The starting design was a helical minibinder of 81 residues, modelled against uracil-DNA glycosylase.

Target sequence: MSNVCRWYDQTSGMKRAWDKGLLAKAWIDNYCLNGGKNCVRKRRFETEGYVSPDYVLPDGTVDEKLKEARDKGIF

Starting binder sequence: QVDRFRALGLSERHVRRAVAQAHDEGDRRANRAARRLMRRAKRSGESLDELLDRAAARLHEIEQSVFNEIAAVALELQRQN

The predicted pose of the binder on its target:
């Protein structure tokens, strides 16, 4: 039973990357469909008001392939 | 995002420039707006759910505004060249 992170559902770059087939399902399953628990992207917004770039994964790391795709405008 | 600019008839060079500009400007505006909304929520006692709703709405507005502004500039530059 999944609990969709509201941040994912409404504005998240993770949803955009997933819709383009660029993001491994495990990221969606473990974070975005798990209420955003332990998600660095959600935490930084809720504590700092910081909006993470679309190529930063839920664990806070930069995905270089996503960054390249974003720079090319694919998503 | 690149597809939206291409649909306007921009050349590939202008599309690349527009995408880069939209990313940069969009990130700047989104972060300013999110911090402002966070401070407002702390002052007012607004819940996290209410904050997320306002932020989502504002970020969607920013995305559209940035696209429209960058597209207008890019089309004008292409027309002049």
């Amino acid at each position: 039973m999944s609990n969709v992170c509201r941040w994912y559902d409404q504005t998240s770059g993770m949803k955009r990357a997933w819709d383009k087939g660029l993001l491994a399902k495990a990221w969606i399953d473990n974070y975005c469909l798990n209420g955003g628990k332990n998600c660095v992207r959600k935490r930084r917004f809720e504590t700092e008001g910081y909006v993470s770039p679309d190529y930063v994964l839920p664990d806070g790391t930069v995905d270089e392939k996503l960054k390249e795709a974003r720079d090319k405008g694919i998503f | 995002q690149v597809d939206r600019f291409r649909a306007l008839g921009l050349s590939e060079r202008h599309v690349r420039r527009a995408v880069a500009q939209a990313h940069d400007e969009g990130d700047r505006r989104a972060n300013r707006a999110a911090r402002r909304l966070m401070r407002r929520a702390k002052r007012s006692g607004e819940s996290l759910d209410e904050l997320l709703d306002r932020a989502a709405a504002r970020l969607h507005e920013i995305e559209q505004s940035v696209f429209n502004e960058i597209a207008a500039v890019a089309l004008e530059l292409q027309r002049q060249n």

All structures and changes in binding described here were computational predictions, not observations.

The binder sat mainly on its second and third helices. From helix 2, His23 and Asp27 engaged target Arg70, while Asn31 lay against target Tyr50 and Val51. From helix 3, Asp49 and Asp53 formed salt bridges with target Arg6, and nonpolar side chains covered target Trp7 and Phe45. Each trial was made from, and compared with, the best design so far, called the baseline.

## Trial 1: Positions 23 and 35

The binder swaps His23Gln and Arg35Asn ranked lower than the starting design. His23 had rested on target Arg70 and hydrogen-bonded to its backbone, whereas Arg35 had only grazed target Glu48 and Gly49. The variant could not be placed reliably, so neither swap could be singled out.

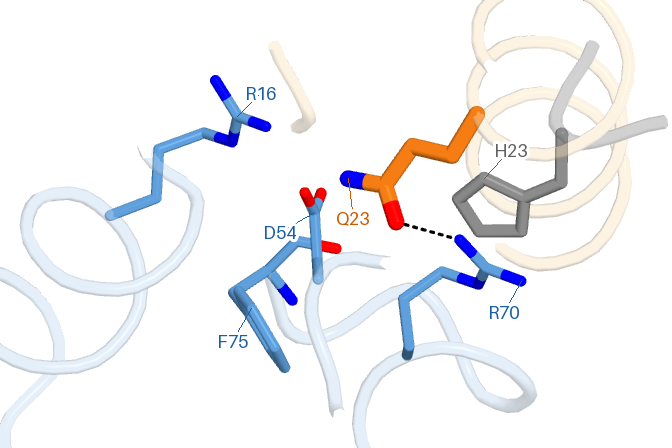
His23Gln near target Arg70 and Phe75, with the old side chain gray, the new one orange and target residues blue. Dashes in these pictures mark polar contacts in a single prediction; some don't hold up in repeat predictions, and the text doesn't count them.

## Trial 2: Positions 31 and 55

With Asn31Tyr and Ala55Met, the modelled interaction got weaker. Asn31 had hydrogen-bonded to the backbone of target Val51, and Ala55 had sat against target Phe45. The larger replacements may have crowded these close contacts, though no dependable pose emerged to show it.

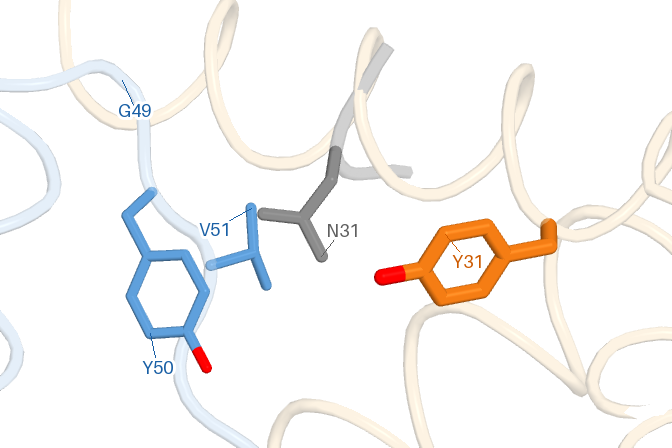
Asn31Tyr, overlaid on the baseline pose, beside target Gly49, Tyr50 and Val51.

## Trial 3: Positions 52 and 60

Leu52His and His60Arg scored above the starting design and were carried forward as the new baseline. His52 kept leucine's contacts with target Arg6, Trp7 and Phe45 and added a hydrogen bond to Glu46, plausibly suiting a patch both aromatic and charged. Arg60 gave up histidine's backbone hydrogen bond to target Gln10 and its contact with Thr11, but binder Asp53 gained a hydrogen bond to Gln10. Neither swap was tested alone.

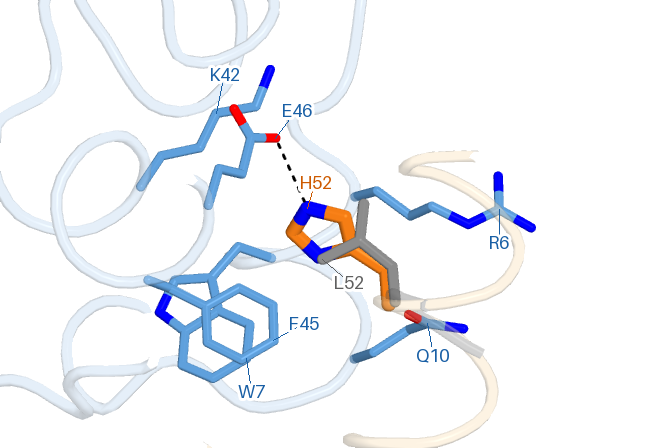
Leu52His among target Arg6, Trp7, Phe45 and Glu46.

## Trial 4: Positions 31 and 35

Asn31Phe with Arg35Lys ranked far lower and gave no reliable pose. A phenyl ring could not reproduce asparagine's hydrogen bond to target Val51, a possible cause. Arg35 in this baseline bonded to target Gly49 backbone to backbone, which lysine could in principle also do.

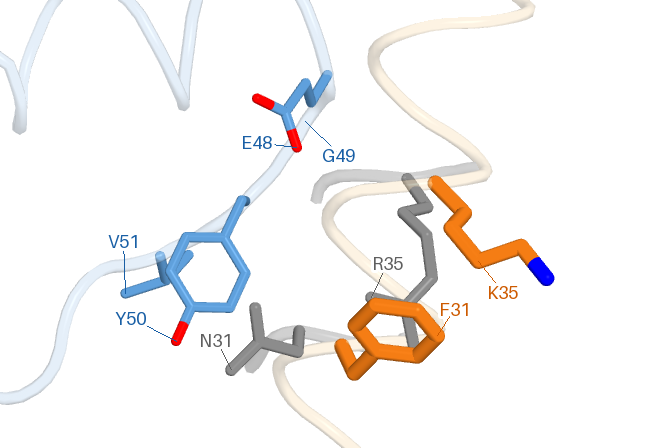
Asn31Phe and Arg35Lys, overlaid on the baseline pose, near target Glu48 through Val51.

## Trial 5: Positions 49 and 52

The variant carrying Asp49Glu and His52Leu was predicted to bind far more weakly, and its placement was uncertain. Leucine could not hydrogen-bond to target Glu46, and lengthening Asp49 may have disturbed its salt bridge with target Arg6. Since the starting design had accommodated Leu52, the other helix 3 residues probably mattered too.

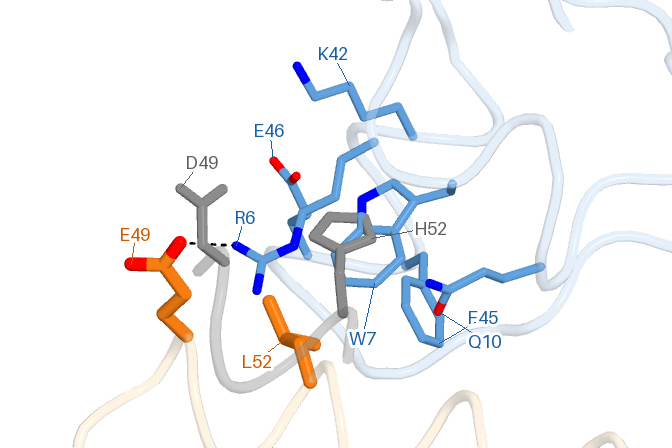
His52Leu and Asp49Glu beside target Arg6, Trp7, Phe45 and Glu46.

## Trial 6: Positions 30 and 51

Ala30Ser and Leu51Lys scored below the baseline. Serine, like alanine, only brushed target Val51. Leu51 had leaned on target Phe45, but lysine found no lasting partner, and binder Leu59 lost target Thr11. Reduced nonpolar packing was a likely cost, even though binder Met38 now reached Phe45.

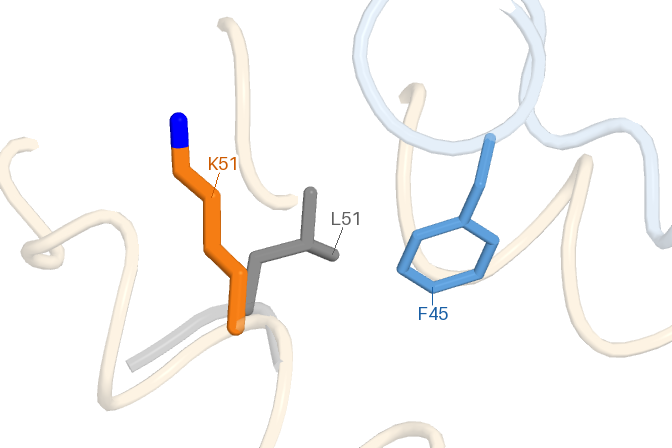
Leu51Lys next to target Phe45.

## Trial 7: Positions 2 and 51

Pairing Val2Leu with Leu51Lys made the modelled interaction far weaker. Val2, in helix 1, had touched target Gly73 and shared a backbone hydrogen bond with it. No trustworthy pose showed what leucine did there. Another decline with Lys51 suggested that target Phe45 preferred a nonpolar neighbour, without isolating that effect.

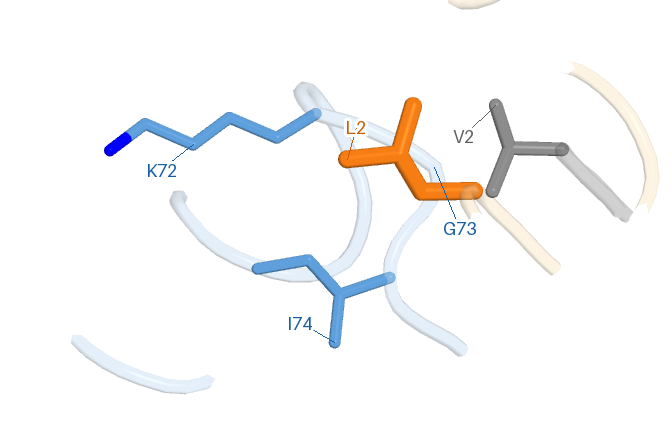
Val2Leu near target Lys72, Gly73 and Ile74.

## Trial 8: Positions 38 and 60

Met38Arg and Arg60Asn ranked about level with the baseline and were not kept. Where methionine had lain against target Glu46 and Gly49, arginine hydrogen-bonded to the backbone of Glu46 and Thr47 and ran along Thr47 to Gly49. Position 60 still only skimmed target Gln10. Binder Asp27 lost its salt bridge to target Arg70, perhaps offsetting the new bonds.

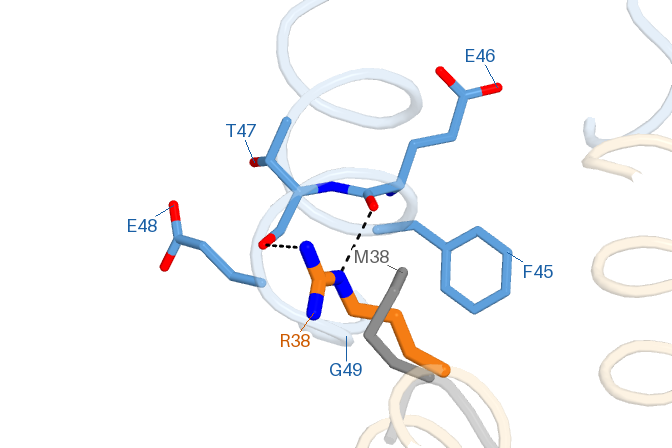
Met38Arg alongside target Phe45 through Gly49.

## Trial 9: Positions 1 and 56

Gln1Lys and Ala56Thr left predicted binding essentially unchanged, and the baseline stood. The binder's first residue remained marginal near target Gly73. Thr56 exchanged alanine's packing on target Gln10 for glancing contact with Asp9 and Thr11. Binder His52 traded target Phe45 and Glu46 for a bond to the backbone of Arg6, which lost its salt bridge with binder Asp53.

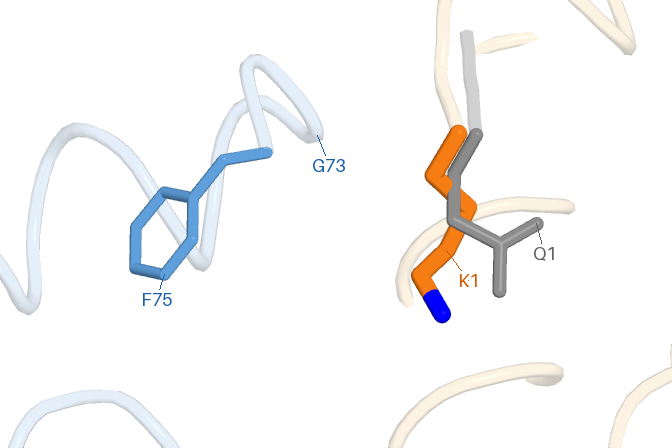
Gln1Lys near target Gly73 and Phe75.

## Trial 10: Positions 31 and 52

Asn31Asp with His52Leu produced a far poorer predicted binder, with no well-defined pose. Aspartate matched asparagine in size but lacked its hydrogen-bond donor, which the backbone of target Val51 may have needed. Leucine also removed the ring that bonded to target Glu46, so either swap could have contributed.

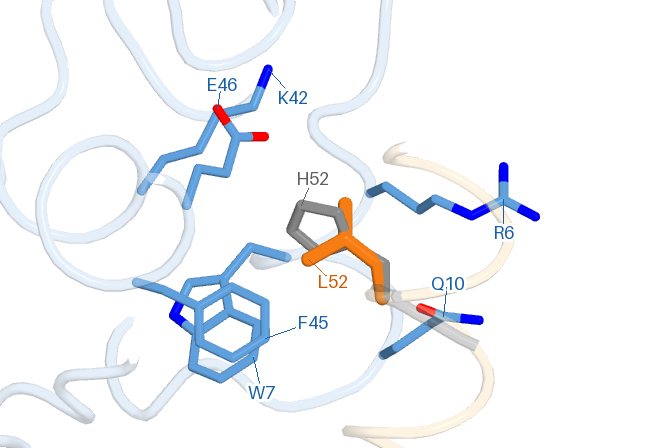
His52Leu, overlaid on the baseline pose, among target Arg6, Trp7, Phe45 and Glu46.

## Trial 11: Positions 38 and 48

Met38Lys and Leu48Glu ranked lower. Lys38 hydrogen-bonded to the backbone of target Glu46, much as arginine had in the level-ranking trial 8. Binder Glu48, however, put a negative charge beside that same target glutamate, where leucine had offered neutral packing. Repulsion was therefore a reasonable explanation.

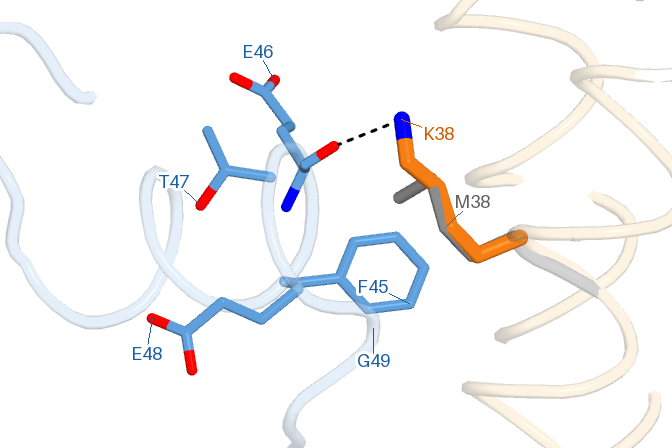
Met38Lys beside target Glu46, Thr47 and Gly49.

## Trial 12: Positions 30 and 35

Ala30Phe and Arg35Leu scored far below the baseline. Ala30 had lightly touched target Val51, and Arg35 had bonded through its backbone to target Gly49. A bulky ring may not have fitted at position 30, but without a credible pose the cause stayed open.

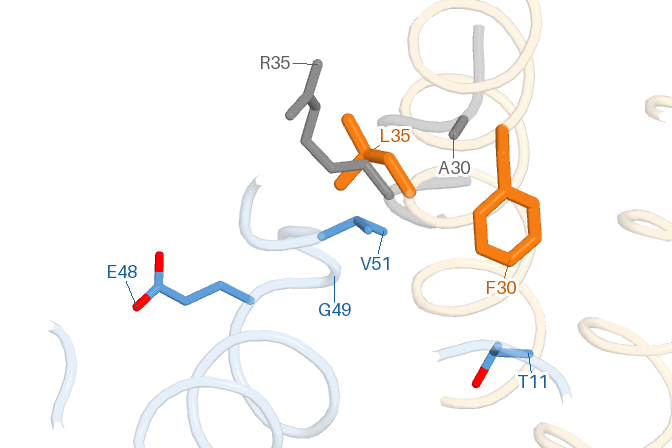
Arg35Leu and Ala30Phe near target Thr11, Glu48, Gly49 and Val51.

## Trial 13: Positions 3 and 52

After Asp3Glu and His52Trp, the design was predicted to bind more weakly. Position 3 lost a faint contact with target Lys20. Tryptophan kept histidine's partners, including the hydrogen bond to target Glu46, and also reached Lys42, while binder His23 gained a bond to target Arg70. Yet binder Asp53 lost its bond to target Gln10, and binder Leu59 its packing on target Thr11, suggesting that the larger ring unsettled helix 3.

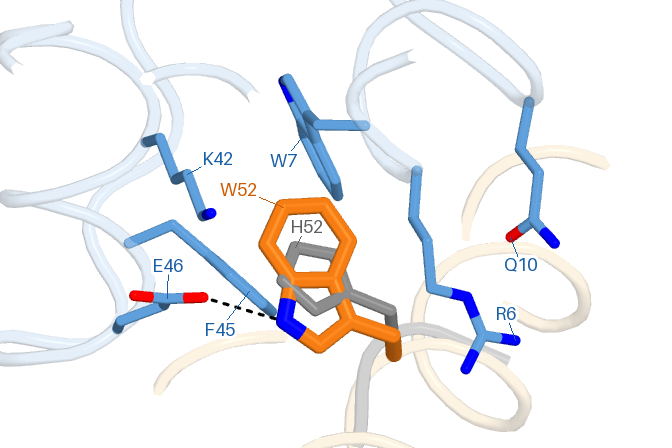
His52Trp among target Arg6, Trp7, Lys42, Phe45 and Glu46.

## Trial 14: Positions 48 and 56

Leu48Met and Ala56Val scored about the same as the baseline and were set aside. Met48 kept target Glu46 and extended to Arg6 and Trp7, while Val56 touched target Gln10 as alanine had. Binder Leu51 and His52 both slipped off target Phe45, possibly cancelling any benefit.

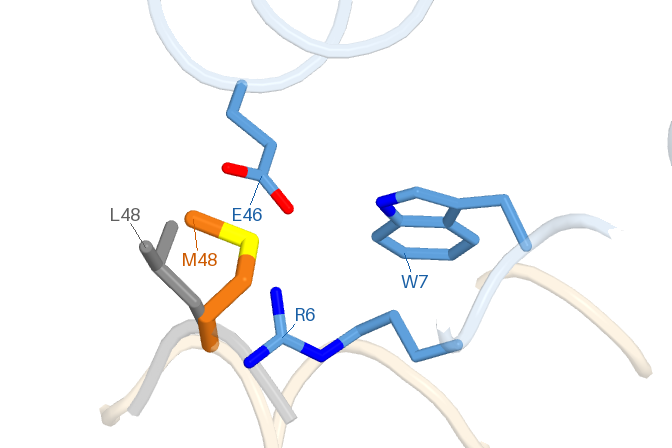
Leu48Met beside target Arg6, Trp7 and Glu46.

## Trial 15: Positions 56 and 63

Ala56Met and Glu63Arg ranked far higher, and this design became the baseline. Where alanine had met target Gln10, the long, flexible methionine reached Trp7, Asp9 and Thr11. Glu63 had lacked a steady partner, but arginine formed a salt bridge with target Asp54 and lay against target Arg16 despite their like charges.

The binder also shifted. Its own Arg16 and Val19 met target Asp71, and its Asp24 paired with target Arg70, while its Val2 and His23 lost their hydrogen bonds to the target backbone. Packing, charge pairing and the new pose may all have contributed.

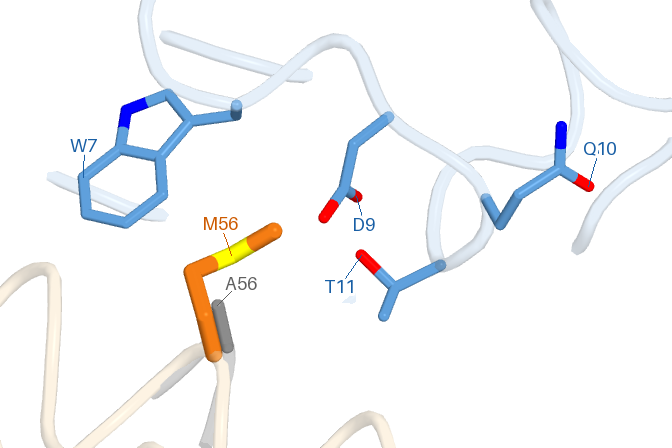
Ala56Met among target Trp7, Asp9, Gln10 and Thr11.

## Trial 16: Positions 48 and 56

With Leu48Tyr and Met56Val, the modelled interaction became far weaker. Tyrosine retained leucine's contact with target Arg6 and added hydrogen bonds to Trp7 and Glu46. The shorter valine touched target Gln10 and Thr11 but no longer Trp7 or Asp9. Helix 2 also lost its new contacts with target Asp71 and the salt bridge from binder Asp24. These losses apparently outweighed the added bonds.

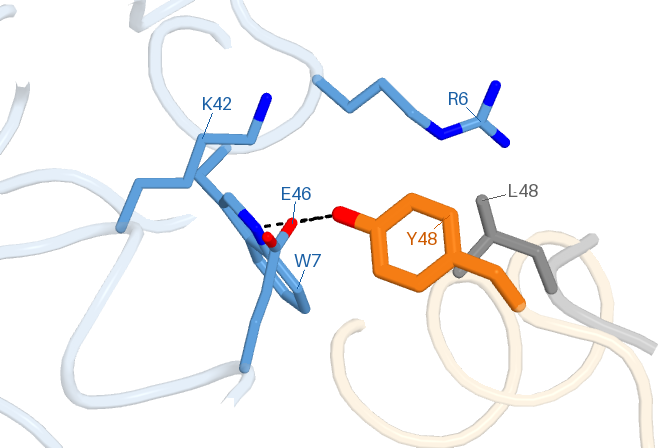
Leu48Tyr near target Arg6, Trp7, Lys42 and Glu46.

## The resulting design

The best design came from trial 15. It carried Leu52His, Ala56Met, His60Arg and Glu63Arg, all on helix 3, and was predicted to bind far more tightly than the start, with a confidently modelled interface.

Final binder sequence: QVDRFRALGLSERHVRRAVAQAHDEGDRRANRAARRLMRRAKRSGESLDELHDRAMARLREIRQSVFNEIAAVALELQRQN

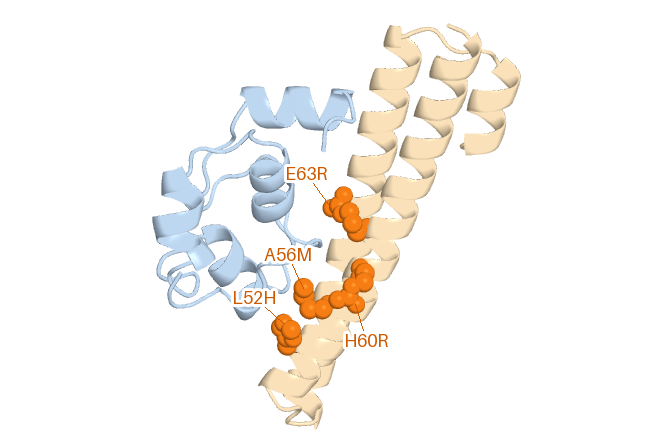
The final complex, with the target pale blue, the binder pale orange and side chains that differ from the start as orange spheres.

On binder helix 3, the predictions favored a compact polar ring at position 52 against target Arg6 and Trp7, a long nonpolar side chain at 56 spanning target Trp7, Asp9 and Thr11, and arginine at 63 facing target Asp54. In the final pose, His52 bonded to the backbone of target Arg6 instead of Glu46, Arg60 paired with target Asp9, and Leu59 covered target Thr11 and Phe45. On helix 2, they favored keeping a small amide at 31 for the backbone of target Val51, alanines at 30 and 34, and acids at 24 and 27 for target Arg70.

Because swaps came in pairs, these preferences remained inferences. The predictions argued against aromatic or acidic residues at 31, a bulky ring at 30, tryptophan or a return to leucine at 52, lysine at 51, an acid at 48 beside target Glu46, and replacing Arg35. Richer contacts at one position repeatedly failed to raise predicted binding when contacts elsewhere along the two helices were lost.